The target is a DUF4398 domain-containing protein from unclassified Nitrosospira.

Target sequence: MALFLPGLIASGTPNAYGEDTNQSNSSEYHIARAKYYEETAMNLSIKAREQEQLLEHYEEKSYLYGKRAQDLQAHTWALMRKYRRASMENLTKAADHRRIGSDLEKNNYFSSRQQEDELISN

Starting minibinder: SEARRDLRFALTLIRMALRYLDRLRNGEDDEDEDEDEEQEAEDFKELMEELGGPAEPTPEQVLRYIEELAEEAAEARREIAAE

Computed backbone of the complex, before any changes:
């Protein structure tokens, strides 16, 4: 199958636009991107849990905060939700990259076996 | 339940955001504005900045946030109805 990159296929000459190695289309590239997004999602999940614990504290000790108790709780809840949502977005990006990487490996394997089978049968 | 808590907080933030919009429309020079109203407005601005927005959100940016909160409130209501 042809490469699915939009635009022109670059020449084989290396230049400042990077390496003409199809790095953005390699399985290893997509696995590395997936790991980056997974690590980012983990860090965001930790931040969300920190806000969750803080929210529990404000709810348990609301008497210490007077009129501001409700505002502090809502504020902390909003940050917790932001971090949870950002973590999920990163996990989605990671899953997309892992799917692309897996498809690239399957295509390379299938093509190699098909070529070998054709040579043997002849 | 977690859904009821989510609904309560989403509604609280919508109320704060609507009060902030009203403040922008009517200006800060209302002589009836008290210190609690000024503090609420400053707290809301701080929240918007912490959520990744600008330090001085425009009415359009505040309305966009309200729409997000309304979607969260609607989801919470659906979860409560499914109980």
């Amino acid at each position: 199958m042809a490469l699915f990159l939009p635009g022109l296929i670059a020449s084989g000459t290396p230049n400042a636009y990077g390496e003409d190695t199809n790095q953005s289309n390699s399985s290893e590239y997509h696995i590395a991107r997936a790991k980056y997004y997974e690590e980012t999602a983990m860090n965001l999940s930790i931040k969300a849990r920190e806000q969750e614990q803080l929210l529990e504290h404000y709810e348990e000790k609301s008497y210490l905060y007077g009129k501001r108790a409700q505002d502090l709780q809502a504020h902390t809840w909003a940050l917790m939700r932001k971090y949870r949502r950002a973590s999920m977005e990163n996990l989605t990006k990671a899953a997309d990259h892992r799917r692309i990487g897996s498809d690239l490996e399957k295509n390379n394997y299938f093509s190699s076996r098909q070529q070998e089978d054709e040579l043997i049968s002849n | 339940s977690e859904a009821r808590r989510d609904l309560r907080f989403a509604l609280t933030l919508i109320r704060m955001a609507l009060r902030y919009l009203d403040r922008l429309r009517n200006g800060e020079d209302d002589e009836d504005e008290d210190e609690d109203e000024e503090q609420e407005a400053e707290d809301f601005k701080e929240l918007m900045e912490e959520l990744g927005g600008p330090a001085e959100p425009t009415p359009e940016q505040v309305l966009r946030y309200i729409e997000e909160l309304a979607e969260e409130a609607a989801e919470a209501r659906r979860e409560i109805a499914a109980e």

All structures and binding outcomes here come from calculation, not from experiment.

## Variant 1

What happens when the binder takes p.Asp6Glu and p.Leu13Phe in helix 1, with p.Glu72Tyr in helix 3? Predicted binding is greatly reduced. Originally, Asp6 and Leu13 meet the target's Trp77, and Glu72 pairs with its Arg81 and Arg85. The variant cannot be placed reliably, so crowding and lost charge pairing are only possible explanations.

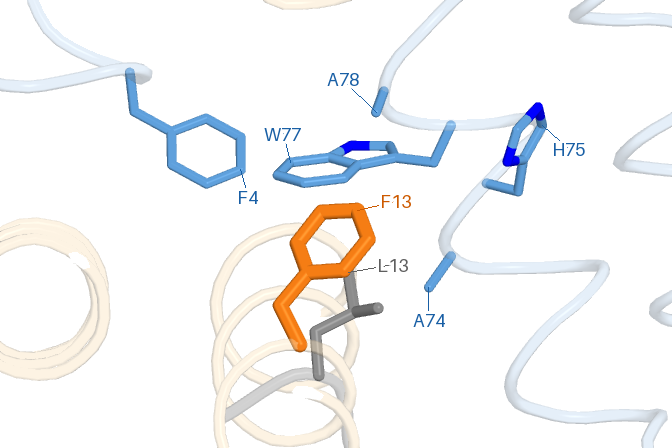
p.Leu13Phe, with the old side chain gray, the new one orange, and target residues including Ala74 and Trp77 blue. These views use one predicted model apiece and draw its polar contacts as dashes; the text follows the consensus of the predictions, so the two can differ.

## Variant 2

How does helix 2 respond to p.Asp36Glu, p.Glu50Met and p.Leu51Phe? The modelled interface deteriorates sharply, leaving no trustworthy arrangement. Methionine cannot reproduce Glu50's hydrogen bond to target His75, which may contribute.

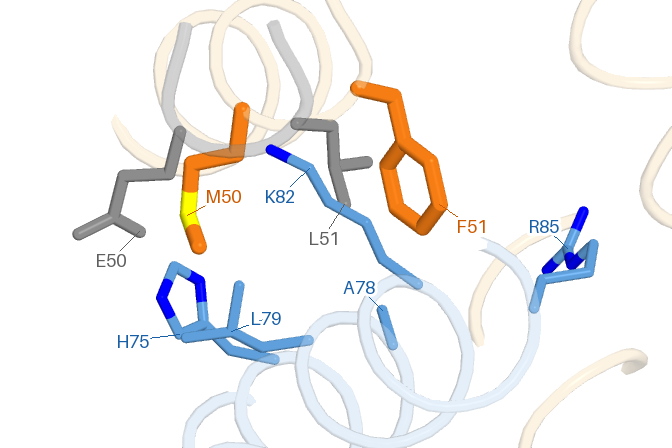
p.Glu50Met and p.Leu51Phe near target His75, Leu79 and Lys82.

## Variant 3

What about p.Leu13Asp, p.Glu33Leu, p.Glu46Arg and p.Leu63Arg, scattered across the binder? Predicted binding is reduced. Asp13 keeps Leu13's contact with target Ala74 but loses Trp77, and the binder shifts, separating its Thr12 from target Gln70. The other positions hardly engage the target, so a charge on this nonpolar patch is the likeliest cause.

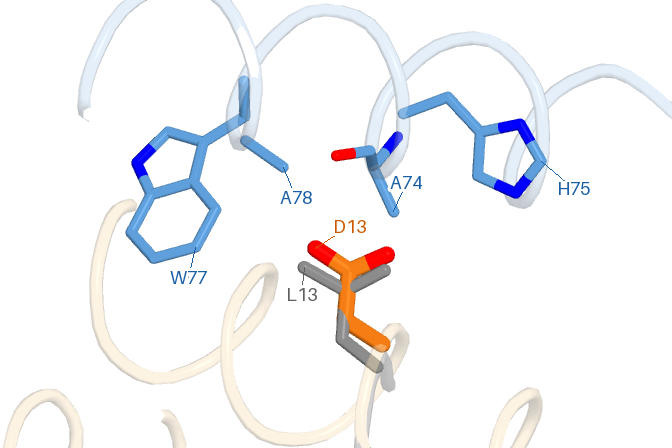
p.Leu13Asp beside target Ala74 and Trp77.

## Variant 4

Where do p.Asp36Ala, p.Glu46Arg, p.Leu47Lys and p.Leu51Ala, all in helix 2, take the design? They are strongly disfavored by the calculation, and placement becomes uncertain. Ala36 cannot keep the salt bridge to target Lys67, and replacing both leucines plausibly strips packing from the target's His75, Ala78 and Lys82. The starting design remains the current lead.

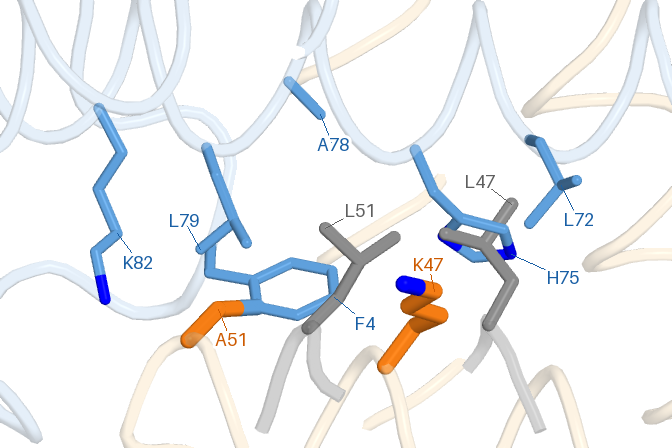
p.Leu47Lys and p.Leu51Ala with target His75, Ala78 and Lys82.

## Variant 5

What follows from p.Arg8Lys and p.Phe9Asn in helix 1, plus p.Asp36Glu and p.Leu47Ser in helix 2? Predicted binding is improved, and this becomes the current lead.

As the binder shifts, Asn9 gives up the phenyl ring's contacts with target Leu55 and Gln73 but hydrogen-bonds to Gln70 and the Ala74 backbone. Lys8 reaches target Gln70, Ser47 hydrogen-bonds to target His75, and Glu36 preserves the bridge to target Lys67. New polar bonds may outweigh the lost packing, though no substitution can be credited alone.

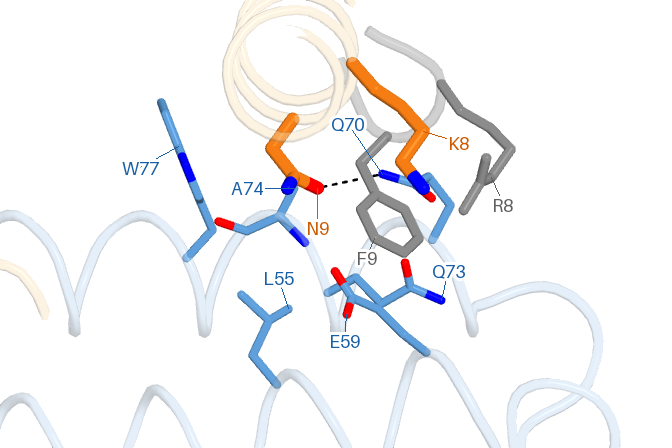
p.Phe9Asn and p.Arg8Lys with target Gln70, Ala74 and Trp77.

## Variant 6

What do p.Lys8Ala, p.Thr12Ala and p.Met16Ala do along helix 1? The modelled interface deteriorates severely, with no dependable fit. The original side chains cover the target's Gln70, Asp71 and Ala74, and shortening them together probably removes too much contact.

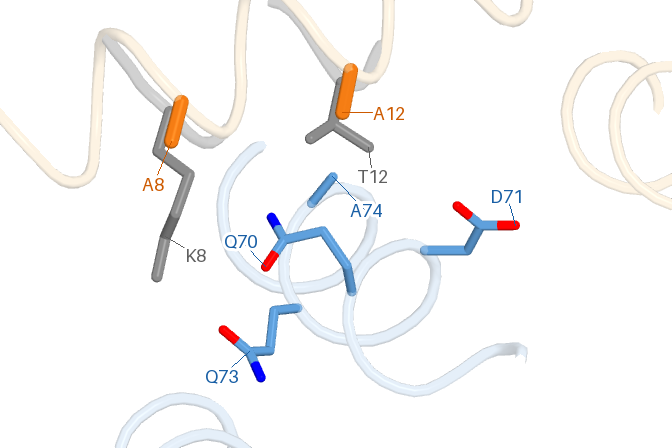
p.Thr12Ala and p.Lys8Ala, overlaid on the earlier pose, near target Gln70 and Ala74.

## Variant 7

And if helix 1 takes p.Ala10Leu and p.Thr12Gly while helix 2 reverts through p.Ser47Leu? The modelled interface improves, and all three pass into the current lead.

Leu10 offers target Trp77 a larger nonpolar surface than alanine does. Gly12 loses threonine's hydrogen bond to target Gln70, and Leu47 rests against target His75 without serine's bond. The binder resettles: its Lys8 hydrogen-bonds to target Gln73, Leu13 reaches target Ala78, and Arg19 pairs with target Asp71. These gains apparently outweigh the losses, which include the links from binder Asp6 to target Arg81 and binder Asn9 to target Gln70.

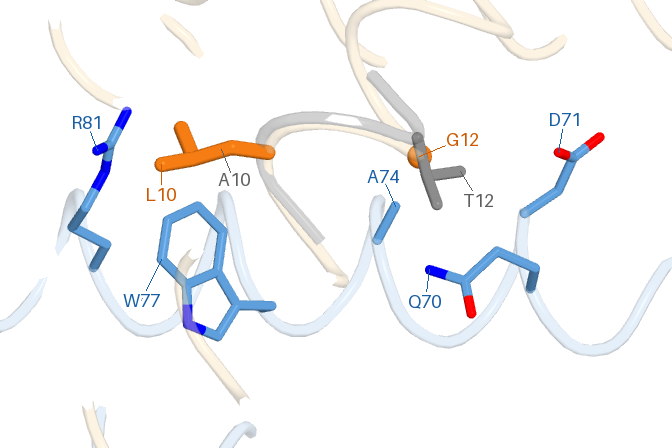
p.Thr12Gly and p.Ala10Leu with target Gln70, Ala74 and Trp77.

## Variant 8

How do p.Asp6Phe, p.Gly12Trp, p.Leu51Gln and p.Glu72Trp fare across the three helices? The calculation strongly disfavors them and finds no convincing complex. Aromatic rings cannot supply the carboxylates that bond to target Trp77, Arg81 and Arg85, and glutamine may suit target Ala78 less than leucine does.

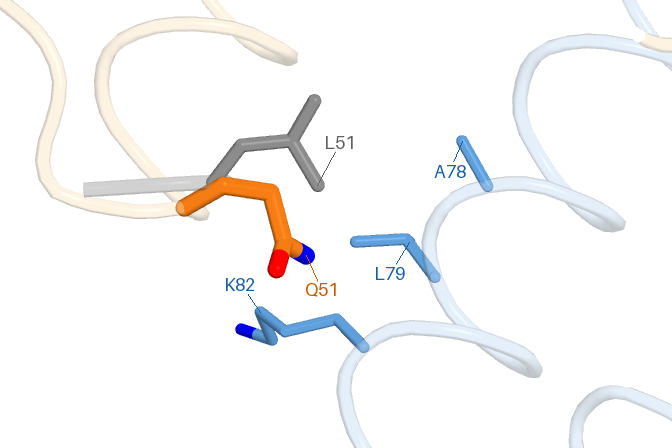
p.Leu51Gln, overlaid on the earlier pose, near target Ala78, Leu79 and Lys82.

## Variant 9

What comes of p.Glu2Asp and p.Leu13His in helix 1, with p.Leu47Ile in helix 2? Predicted binding is sharply reduced. Leu13 spans the target's Ala74, Trp77 and Ala78, whereas the more polar histidine retains only Ala78. That looks like the main cost, since Ile47 still meets target His75 and Asp2 loses only a glancing touch on target Arg84.

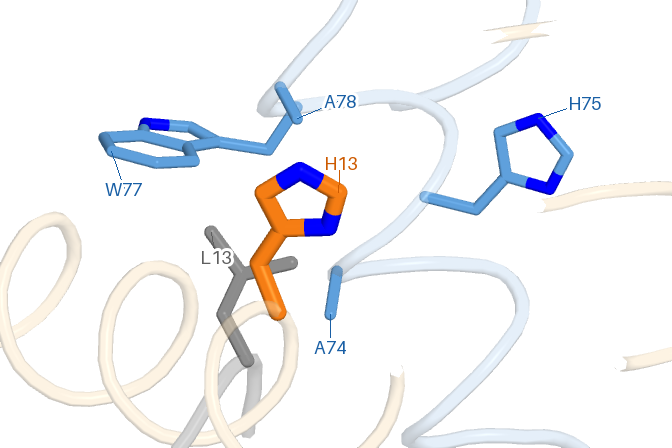
p.Leu13His beside target Ala74, Trp77 and Ala78.

## Variant 10

Which way does the prediction move with p.Arg5Glu, p.Met16Phe and p.Arg19Asn in helix 1, and p.Leu69Ala in helix 3? The modelled interface deteriorates greatly. Arg5 lies against target Leu55 and pairs with target Glu59, while Glu5 brings a like charge beside that acid, probably repelling it. Phe16 still touches target Asp71, but Asn19 forfeits the salt bridge there, and the binder slides.

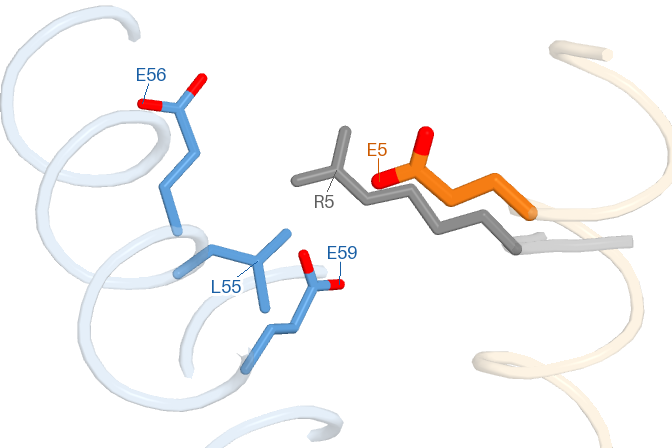
p.Arg5Glu near target Leu55 and Glu59.

## Variant 11

What is the effect of p.Lys8Arg, p.Leu13Met and p.Leu47Phe, in helices 1 and 2? This variant is disfavored by the calculation. Arg8 trades a hydrogen bond with target Gln73 for a salt bridge with Glu59, and Phe47 stays on target His75. Met13 loses target Trp77, hinting that leucine's shape matters as well as its hydrophobicity.

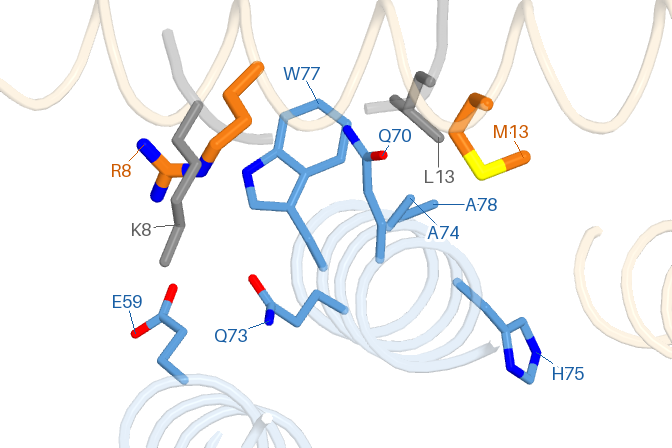
p.Leu13Met and p.Lys8Arg with target Glu59, Gln73 and Trp77.

## Variant 12

How does helix 1 take p.Arg5Tyr, p.Arg15His and p.Met16Arg? Predicted binding is heavily reduced, and the binder's position is unresolved. Losing the arginines that pair with target Glu59 and Asp71 is a plausible cause, despite the new arginine at 16.

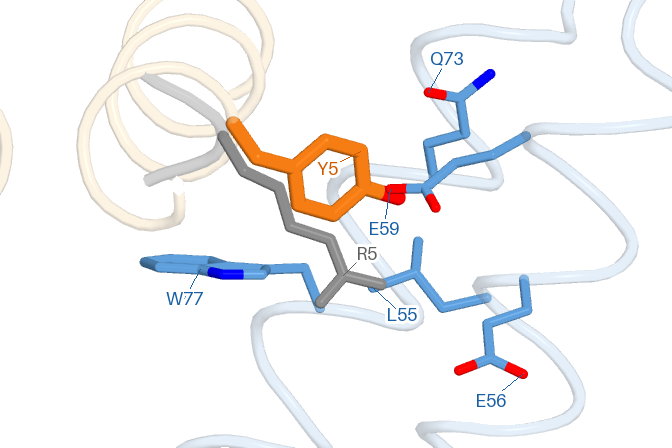
p.Arg5Tyr, overlaid on the earlier pose, near target Leu55 and Glu59.

## Variant 13

What if p.Leu10Ala and p.Arg19His in helix 1 accompany p.Leu51Phe in helix 2? The calculation strongly disfavors the combination. Ala10 still touches target Trp77, with a smaller side chain, and His19 drops the bridge to target Asp71. Yet Phe51 adds target Leu79 and other contacts appear, so the contacts only partly explain so large a fall.

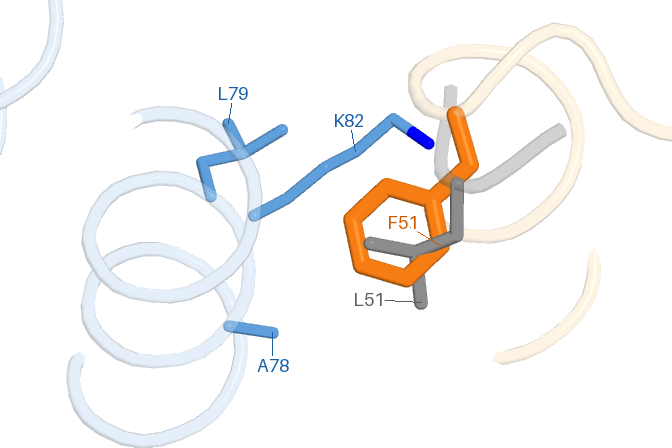
p.Leu51Phe beside target Ala78, Leu79 and Lys82.

## Variant 14

What should we expect from p.Leu18Glu and p.Arg25Glu in helix 1, with p.Glu36Asp and p.Glu38Gln in helix 2? Predicted binding is essentially unchanged, and the current lead stays. Binder positions 18, 25 and 38 make no lasting target contact before or after. Asp36 turns a faint touch on target Lys67 into a salt bridge, without evident net benefit.

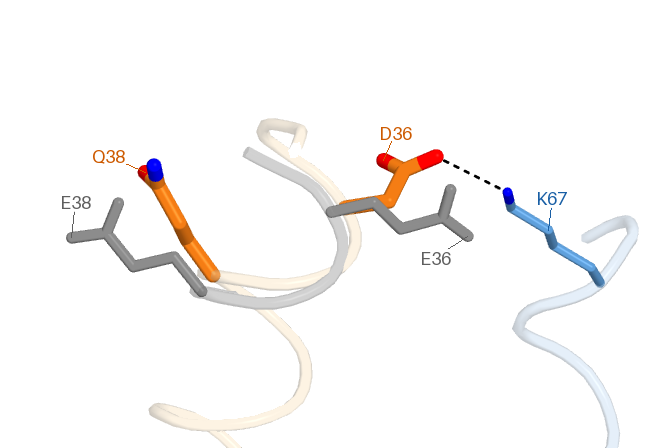
p.Glu36Asp and p.Glu38Gln with target Lys67.

## Variant 15

How about p.Glu36Ile and p.Glu50Pro in helix 2, with p.Glu72Tyr in helix 3? The modelled interface deteriorates badly. Glu50's contacts with target His75, Leu79 and Lys82 vanish, as do Glu72's bridges to target Arg81 and Arg85. Proline may also distort the helix. New contacts, including Ile36 against target Arg68, apparently cannot compensate.

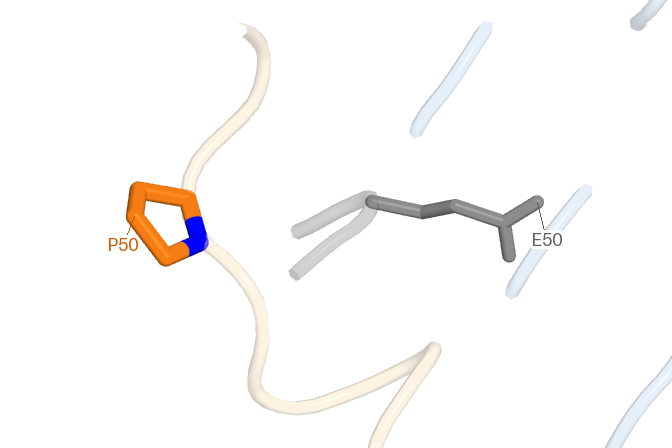
p.Glu50Pro, with the old binder overlaid on the new pose and no target residue near enough to draw.

## Variant 16

What results from p.Met16Arg, p.Asp34Pro and p.Ala70Glu, one per helix, with p.Thr58Asp in a loop? Predicted binding is reduced. Arg16 replaces methionine's packing against target Asp71 with a salt bridge, but the binder sits differently. The other positions stay off the target, so the contacts leave the cause open.

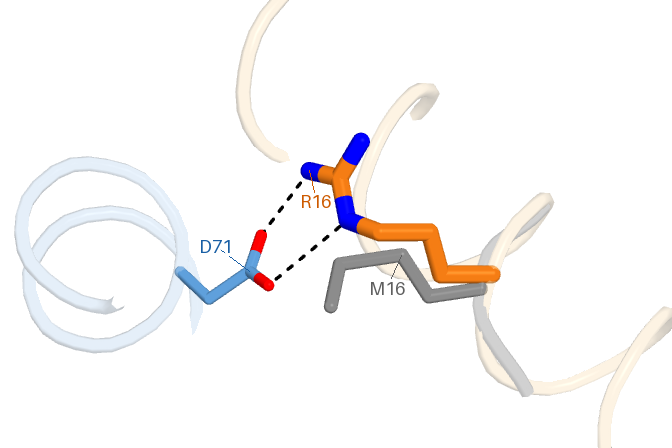
p.Met16Arg near target Asp71, with the old binder overlaid on the new pose.

## What the predictions favor

The best design is variant 7, with predicted binding greatly improved over the start. It carries p.Arg8Lys, p.Phe9Asn, p.Ala10Leu, p.Thr12Gly and p.Asp36Glu.

Final sequence: SEARRDLKNLLGLIRMALRYLDRLRNGEDDEDEDEEEEQEAEDFKELMEELGGPAEPTPEQVLRYIEELAEEAAEARREIAAE

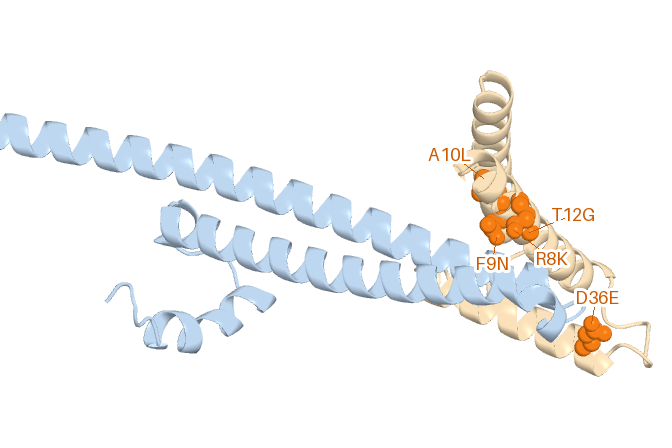
The final complex, with the target pale blue, the binder pale orange and side chains changed from the start as orange spheres.

The predictions favor leucines at binder positions 10, 13, 47 and 51, against the target's Ala74, His75, Trp77 and Ala78. Around them, binder Asp6, Lys8 and Glu50 supply hydrogen bonds, with compact Asn9 and Gly12 nearby. Complementary charges complete the interface: binder Arg5 for target Glu59, binder Arg15 and Arg19 for target Asp71, and binder Glu72 for target Arg81 and Arg85.

Because substitutions come in groups, each preference is an inference. On that footing, the calculations argue against replacing Leu13, putting an acid at position 5 or proline at 50, and exchanging those paired charges for neutral or aromatic side chains.